Biochemist: An exposed leucine, with aspartates nearby, marks this site on an exosome protein from Thermocladium.

The target sequence is: MRCRIDKIEAEAHVHATEDQGRVVRALMNALGPGFDYEATSAQGHYGNPITIVRAVVDRSNGCPDRVASRLISMLGELDRQLLVLTADDRMEGGRLYLRLNKQAAYLGSMRLDDGGDVVRLIIYFNPGIAWGRDAKSLIGELVGQ

The starting minibinder is: NKAKKFLNTFKEVEELYKGGIKKEIMLELFERAFRFFIKSKGTSEEEKKEIKEIYLSFLKAAQ

Predicted starting complex, target first:
Amino acid sequence: MRCRIDKIEAEAHVHATEDQGRVVRALMNALGPGFDYEATSAQGHYGNPITIVRAVVDRSNGCPDRVASRLISMLGELDRQLLVLTADDRMEGGRLYLRLNKQAAYLGSMRLDDGGDVVRLIIYFNPGIAWGRDAKSLIGELVGQ
Amino acid sequence: NKAKKFLNTFKEVEELYKGGIKKEIMLELFERAFRFFIKSKGTSEEEKKEIKEIYLSFLKAAQ
Repeated sequence: MRCRIDKIEAEAHVHATEDQGRVVRALMNALGPGFDYEATSAQGHYGNPITIVRAVVDRSNGCPDRVASRLISMLGELDRQLLVLTADDRMEGGRLYLRLNKQAAYLGSMRLDDGGDVVRLIIYFNPGIAWGRDAKSLIGELVGQ
Repeated sequence: NKAKKFLNTFKEVEELYKGGIKKEIMLELFERAFRFFIKSKGTSEEEKKEIKEIYLSFLKAAQ
């Protein structure tokens, strides 16, 4: 079966006052078991230290579709409706941008959150699937599966 | 224009309500859509003002 999704990138920031292990857990709860992460040091806008934890899911472990489907199934019905309603503002160039509440993710729940301190995901749809497709239609199929 | 997009989203939620979702779900979706557009990168201060006006008008009408 051909993959509908080529890649998923997931990222979260570890602020100086946070436990990296908790943030990594939030990231891994969003992706499911079996993925590695990388941690890199960076500086925020004012030079404050942060650590960026990042994971990439690609076709090397099967279709990333499975990871996306699992994540979507964990959203509450209201969040799934909100995702479709706002789809045009979350898609760009065949990429779906999702933001999840970081604390909820640590606790094992998936909740959309439009704040600045989130688990961020970029879902890269296969260009042949996304080409010319209306965002609401594409995301509606993802939500409805 | 983000305010126009919010207004269109508001109309879509109204259609869901006409289609049978509960009033409390409709109100929650309006609030969540409002928060999304207010916090979106690239929403100008003038757009935020318009979005707030649309949302407040809805809240008054829903009493």

How do they meet?

Structural biologist: The binder's first two helices lie across that leucine, L85, and its neighbours. Residues numbered 78 and above are the target's; the lower numbers we discuss are the binder's. However plausible, all these structures and binding effects are computed, not measured.

Biochemist: On helix 2, I25 grazes Q81 and E28 rests on L78, while loop residue K41 has no steady partner. Would you expect I25D, E28Y and K41P to help engagement?

Structural biologist: Yes, they are predicted to help, and this becomes the working design. D25 and Y28 both meet L78, and R32 gains a salt bridge to D114 as F36 leaves it. Tyrosine may cover leucine better than glutamate does, but no mutation is isolated.

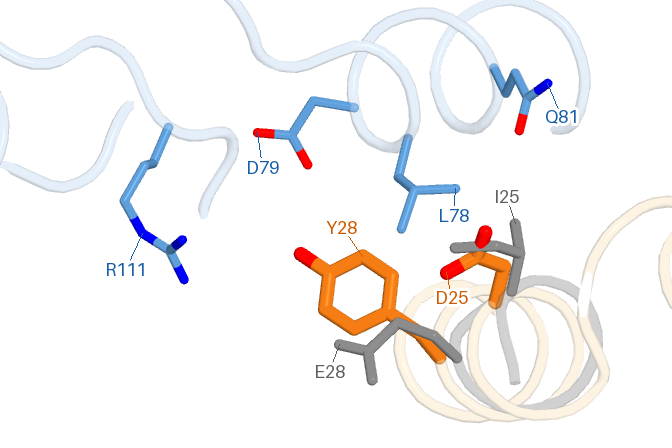
E28Y and I25D near target L78, D79 and Q81, with old side chains gray, new ones orange and target residues blue. Each close-up shows one of several predicted models, with close polar atoms joined by dashes; the text counts only contacts that most of the models share.

Biochemist: E12 touches L85 and pairs with K136. R32 bridges D79 and D114, touches L82 and hydrogen-bonds to L112's backbone; R35 meets D114. Where does the E12Q, R32Y, R35Y candidate stand?

Structural biologist: Far behind the working design in predicted binding. Q12 loses K136 and Y35 has no steady contact. Y32 hydrogen-bonds to D113 and D114, which probably cannot replace charge pairing.

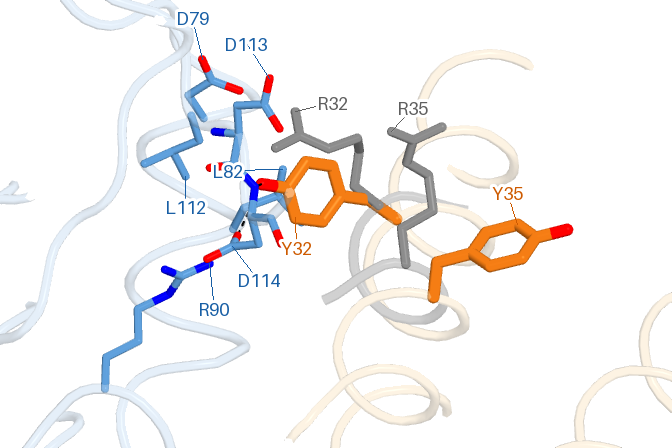
R32Y and R35Y near target D79, L112, D113 and D114.

Biochemist: A33 grazes L82, and K39 lies against D114. How would you describe the impact of A33K with K39M?

Structural biologist: Strongly negative, the predictions say. No reliable bound arrangement emerges, so contacts cannot explain it, though a long, charged lysine may fit poorly beside L82.

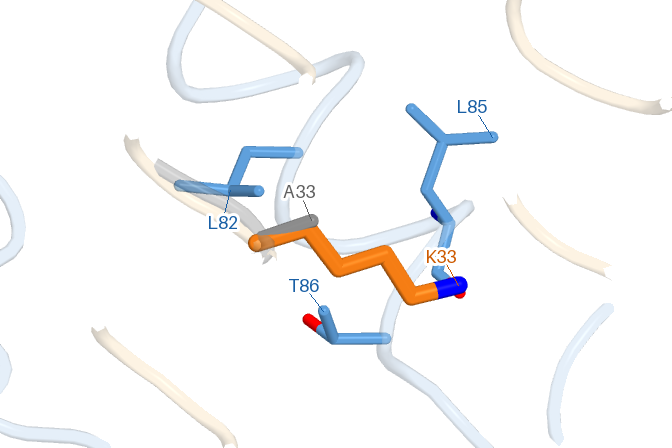
A33K near target L82, L85 and T86.

Biochemist: D25 touches L78, and K39 touches D114. Do D25N and K39Y leave affinity intact?

Structural biologist: Yes, predicted affinity is about the same, so the working design stays. Both replacements keep their partners. R32 trades its salt bridges for one with D113, which R35 also joins, suggesting this acidic loop offers alternative pairings.

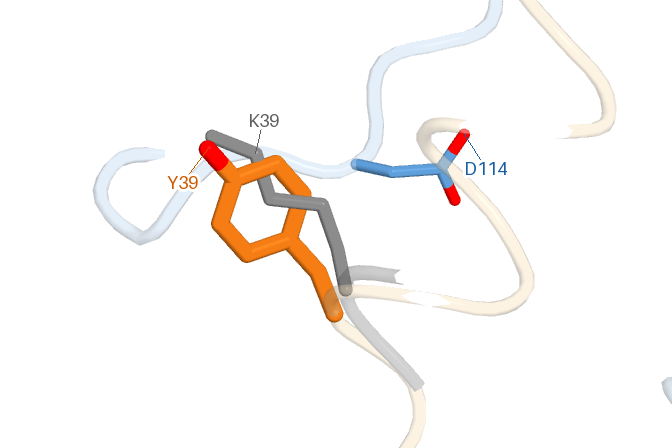
K39Y beside target D114.

Biochemist: K5 pairs with D89, D25 meets L78, and F36 nestles against T86, D89 and R90. Does the K5D, D25S, F36I candidate bind more tightly or more loosely?

Structural biologist: Far more loosely, by prediction, with no dependable placement. An acid facing D89 and the missing aromatic ring are plausible causes.

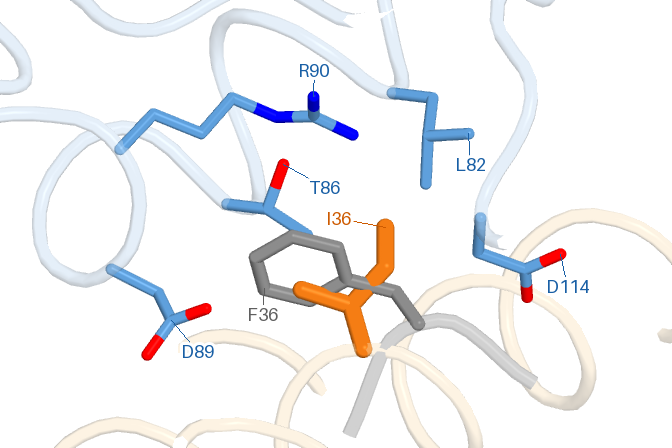
F36I near target T86, D89 and R90.

Biochemist: K5 pairs with D89, and R32 with D79 and D114. Would you expect K5E and R32L to help?

Structural biologist: No, they are expected to hinder engagement badly. E5 puts negative charge beside D89, and L32 touches L82 and L112 without salt bridges. V13 and L16 also leave L85. Poorer charge matching probably contributes.

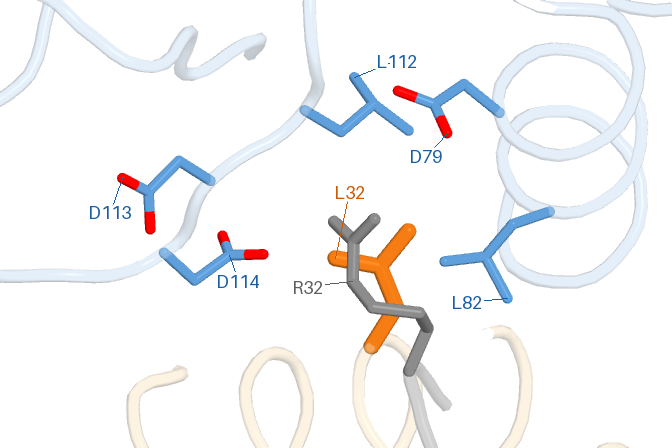
R32L near target D79, L82, L112 and D114.

Biochemist: Y28 covers L78, R32 links two aspartates, and F36 sits against T86, D89 and R90. Where do Y28R, R32K and F36H place the binder?

Structural biologist: Behind the working design, as modelled. R28 keeps L78, and H36 adds hydrogen bonds to D89, R90 and D114. K32 holds D79 but loses D114 and L112, perhaps because lysine lacks arginine's broad, branched tip.

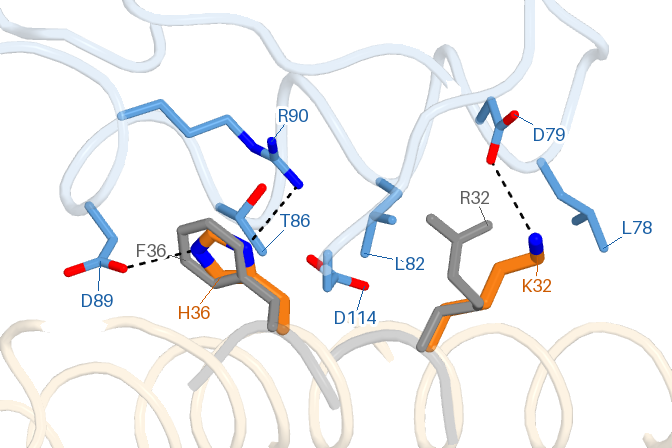
F36H and R32K near target D79, D89, R90 and D114.

Biochemist: K2 pairs with D89, Y28 meets L78, and loop residue T43 has no lasting contact. What is the impact of K2I, Y28L and T43V?

Structural biologist: Negative, in the predictions. L28 still meets L78 and V43 stays uninvolved, but I2 loses D89 and R32 loses its bridge to D114. New contacts from F36 and F37 apparently do not compensate.

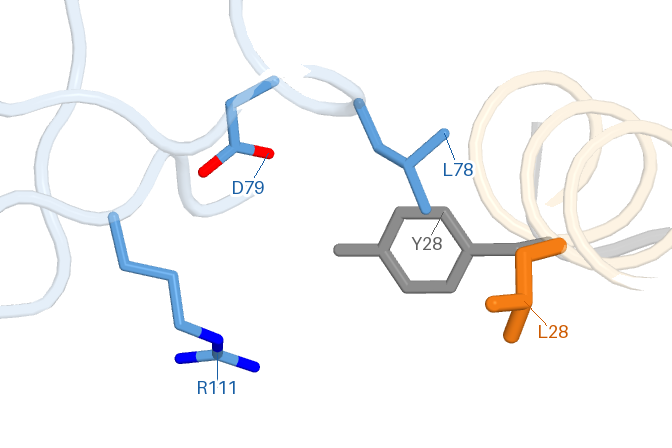
Y28L near target L78, D79 and R111.

Biochemist: K2 and F36 share D89, with F36 also against T86 and R90. Do K2Y and F36L leave affinity intact?

Structural biologist: No, predicted affinity drops sharply. Y2 only brushes D89, K5 loses its salt bridge, and L36 exchanges R90 for D114. R32 now lies near the positive R90, so repulsion may compound the losses.

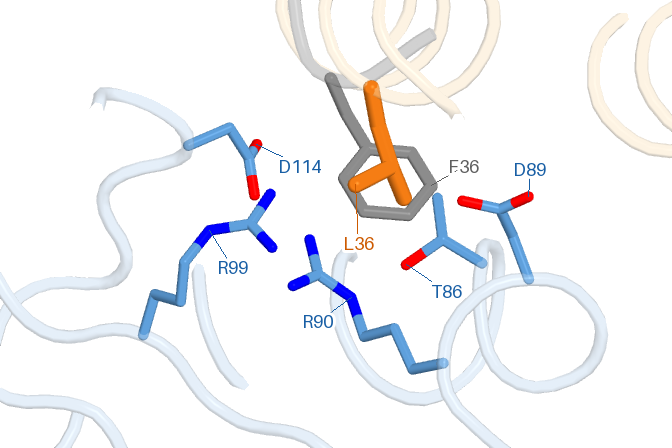
F36L near target T86, D89, R90 and D114.

Biochemist: R32 bridges D79 and D114, and R35 leans on D114. With R32I and R35N, is binding tighter or looser?

Structural biologist: Much looser, as computed. I32 keeps only L82, and N35 hardly reaches D114. On helix 1, E12 loses K136 while V13 and L16 leave L85, hinting that the arginines help seat the whole binder.

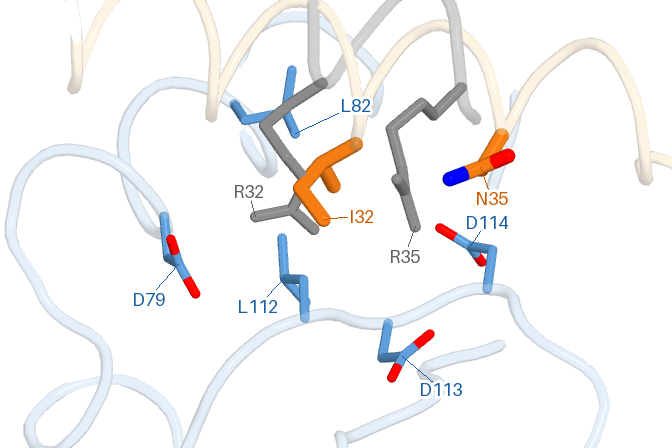
R32I and R35N near target D79, L82 and D114.

Biochemist: Again, K2 pairs with D89 and F36 meets T86, D89 and R90. Should K2N with F36M help engagement?

Structural biologist: No, a large setback is predicted. N2 loses D89, although M36 keeps phenylalanine's partners. A flexible chain may fill that space less well than a flat ring, but the lost charge could also be responsible.

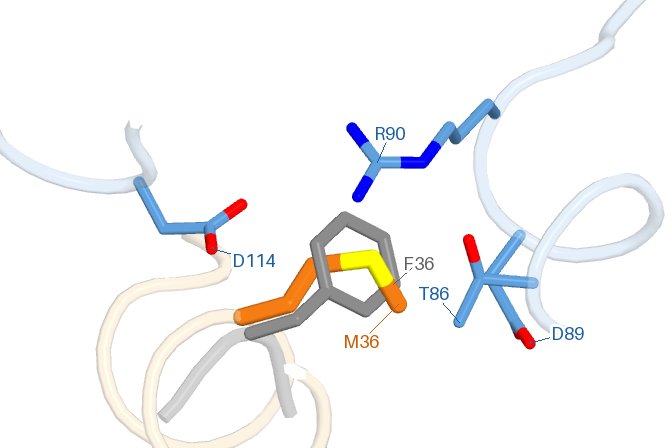
F36M near target T86, D89 and R90.

Biochemist: L29 sits among L78, L82 and L85, and F36 beside T86, D89 and R90. Where does the L29F, F36Y candidate stand?

Structural biologist: Far behind in the predictions, without a trustworthy bound structure. Both side chains grow, so crowding is possible, but there are no contacts to confirm it.

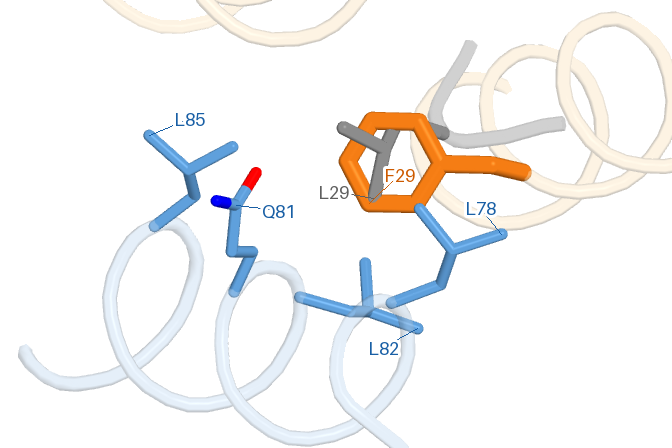
L29F near target L78, Q81, L82 and L85.

Biochemist: L16 rests on L85, and L29 on that same leucine cluster. How would you describe the impact of L16I and L29M?

Structural biologist: Most likely negative, as modelled. I16 only skims Q81 and L85, and M29 swaps L85 for Q81. V13 also leaves L85, and R32 loses its D79 bridge. Shape seems to matter even among hydrophobic residues.

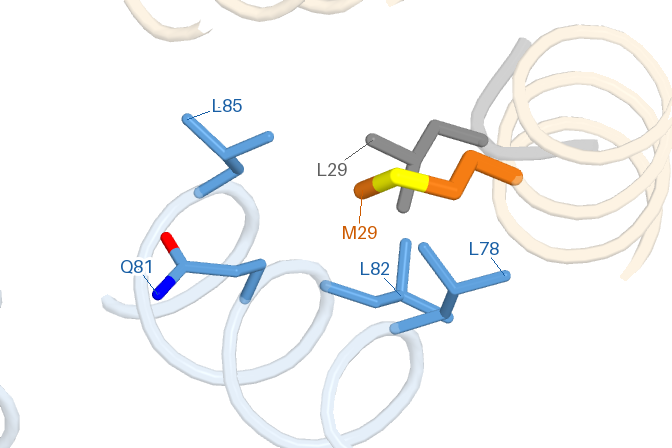
L29M near target L78, Q81, L82 and L85.

Biochemist: K2 and K5 pair with D89, while E12 touches L85 and pairs with K136. Does affinity survive K2Y, K5M and E12D?

Structural biologist: No, computed affinity falls steeply. Y2 grazes D89 and M5 lies against it, neither offering a charge. The shorter D12 keeps K136 but misses L85. Either kind of loss could matter.

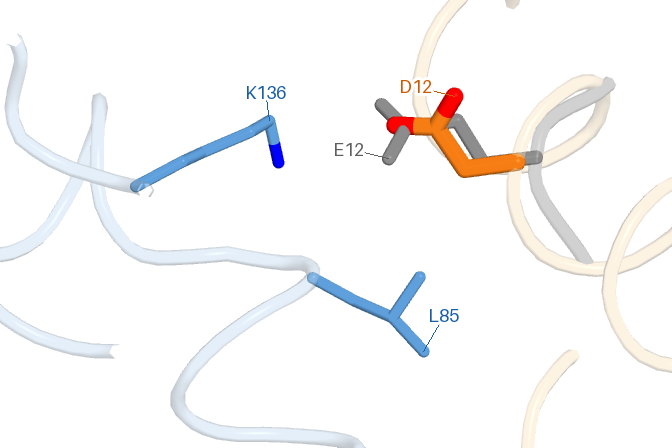
E12D near target L85 and K136.

Biochemist: M26 has no steady target contact, and A33 just reaches L82. Does the M26A, A33V candidate bind more tightly or more loosely?

Structural biologist: More tightly, by prediction, and it becomes the working design. A26 stays off the target and V33 still only grazes L82, so contacts do not explain the gain. Subtly better packing is one possibility.

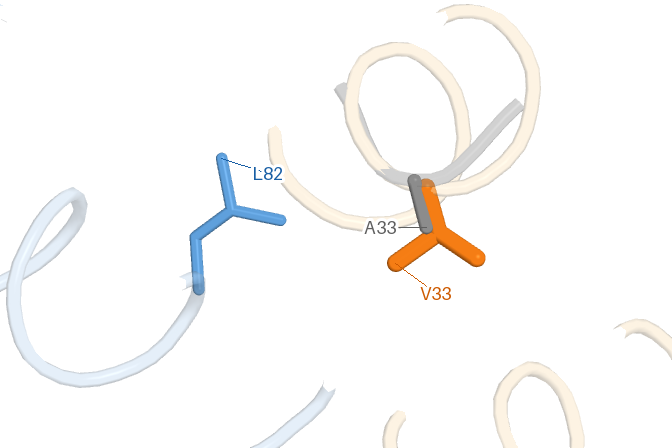
A33V beside target L82.

Biochemist: Neither F30 on helix 2 nor I51 on helix 3 steadily touches the target. Would you expect F30Y and I51M to help?

Structural biologist: No, predicted engagement seems unaffected, and neither is kept. Both remain off the interface. K2 loses its bridge to D89, suggesting that link is dispensable while K5 holds on.

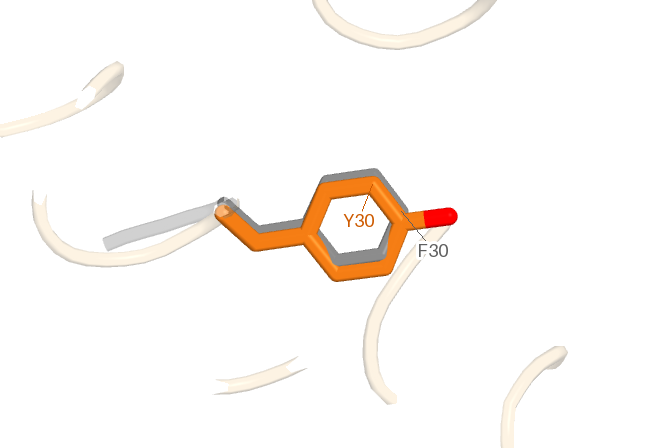
F30Y, with no target residue close enough to draw.

Biochemist: K5 pairs with D89, and F37 rests against it. Where does the K5R, F37Y candidate stand?

Structural biologist: Level in predicted binding, so the working design is unchanged. R5 keeps the salt bridge and Y37 adds a hydrogen bond to D89, perhaps only repaying the cost of displacing water.

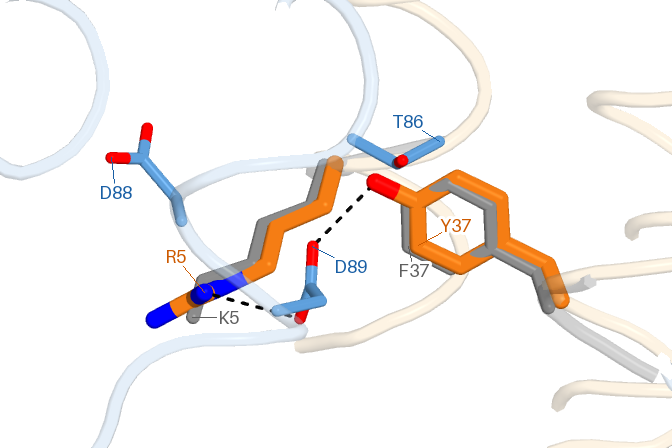
K5R and F37Y near target T86, D88 and D89.

Biochemist: L16 meets L85, R32 bridges D79 and D114, and F37 touches D89. What impact do L16F, R32Y and F37L have?

Structural biologist: A strongly negative one is predicted. F16 reaches Q81 and L85, but L37 scarcely meets D89. Y32 hydrogen-bonds to D114, again probably a poor substitute for arginine's salt bridges.

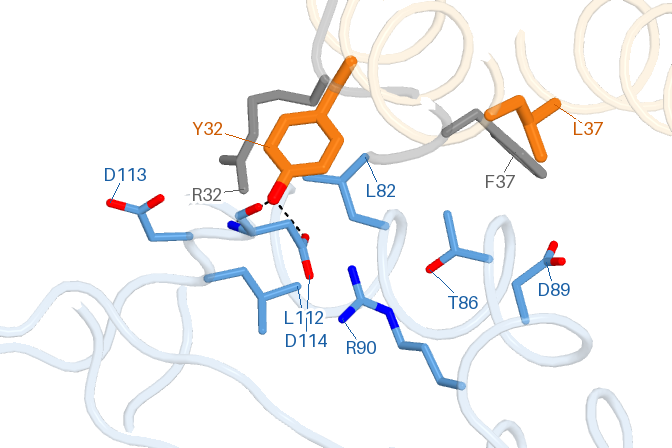
R32Y and F37L near target L82, D89 and D114.

Biochemist: K2 pairs with D89, T9 touches L85, and F36 lies against T86, D89 and R90. Do K2S, T9K and F36D leave affinity intact?

Structural biologist: No, predicted affinity plunges, and no convincing complex forms. Contacts cannot be read, but lysine beside L85 and aspartate beside D89 both look chemically mismatched.

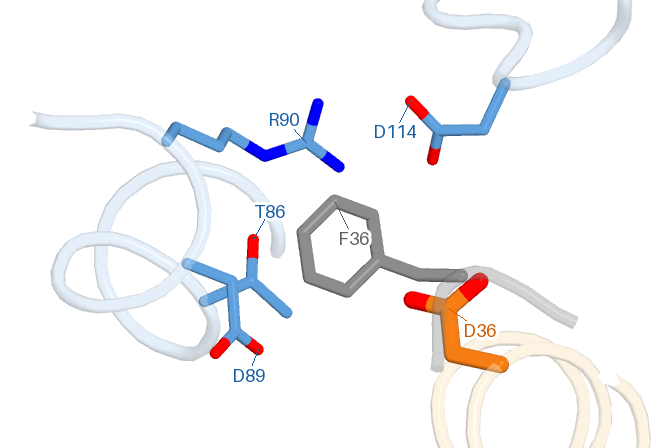
F36D near target T86, D89, R90 and D114.

Biochemist: Which design comes out best overall?

Structural biologist: The one carrying I25D, E28Y and K41P, followed by M26A and A33V. It is predicted to bind far better than the start, with a confidently modelled interface.

Its sequence is: NKAKKFLNTFKEVEELYKGGIKKEDALYLFERVFRFFIKSPGTSEEEKKEIKEIYLSFLKAAQ

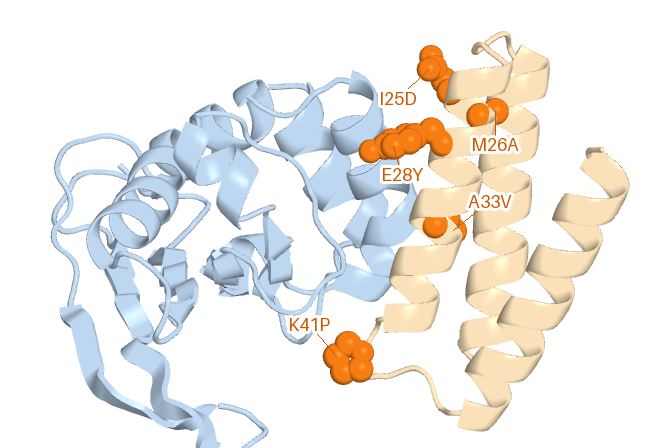
The whole final complex, with the target pale blue, the binder pale orange and side chains that differ from the start as orange spheres.

Biochemist: What does this target want from a binder?

Structural biologist: The predictions favor a snug hydrophobic centre bordered by complementary charges, though grouped mutations leave individual roles inferred. Binder L29 fits the target's L78, L82 and L85; T9, V13 and L16 surround L85; and D25 and Y28 cover L78. Position 33 seems to suit a small hydrophobic residue.

They also favor arginine at 32 for the target's D79 and acidic loop, phenylalanine at 36 against T86, D89 and R90, and glutamate at 12 to reach both L85 and K136. Near D89, they prefer positive charge from positions 2 and 5, with lysine or arginine at 5, and an aromatic ring at 37. They argue against acids facing D89, lysines among the target's leucines, reshaping L29, and replacing R32 or F36, even with close relatives.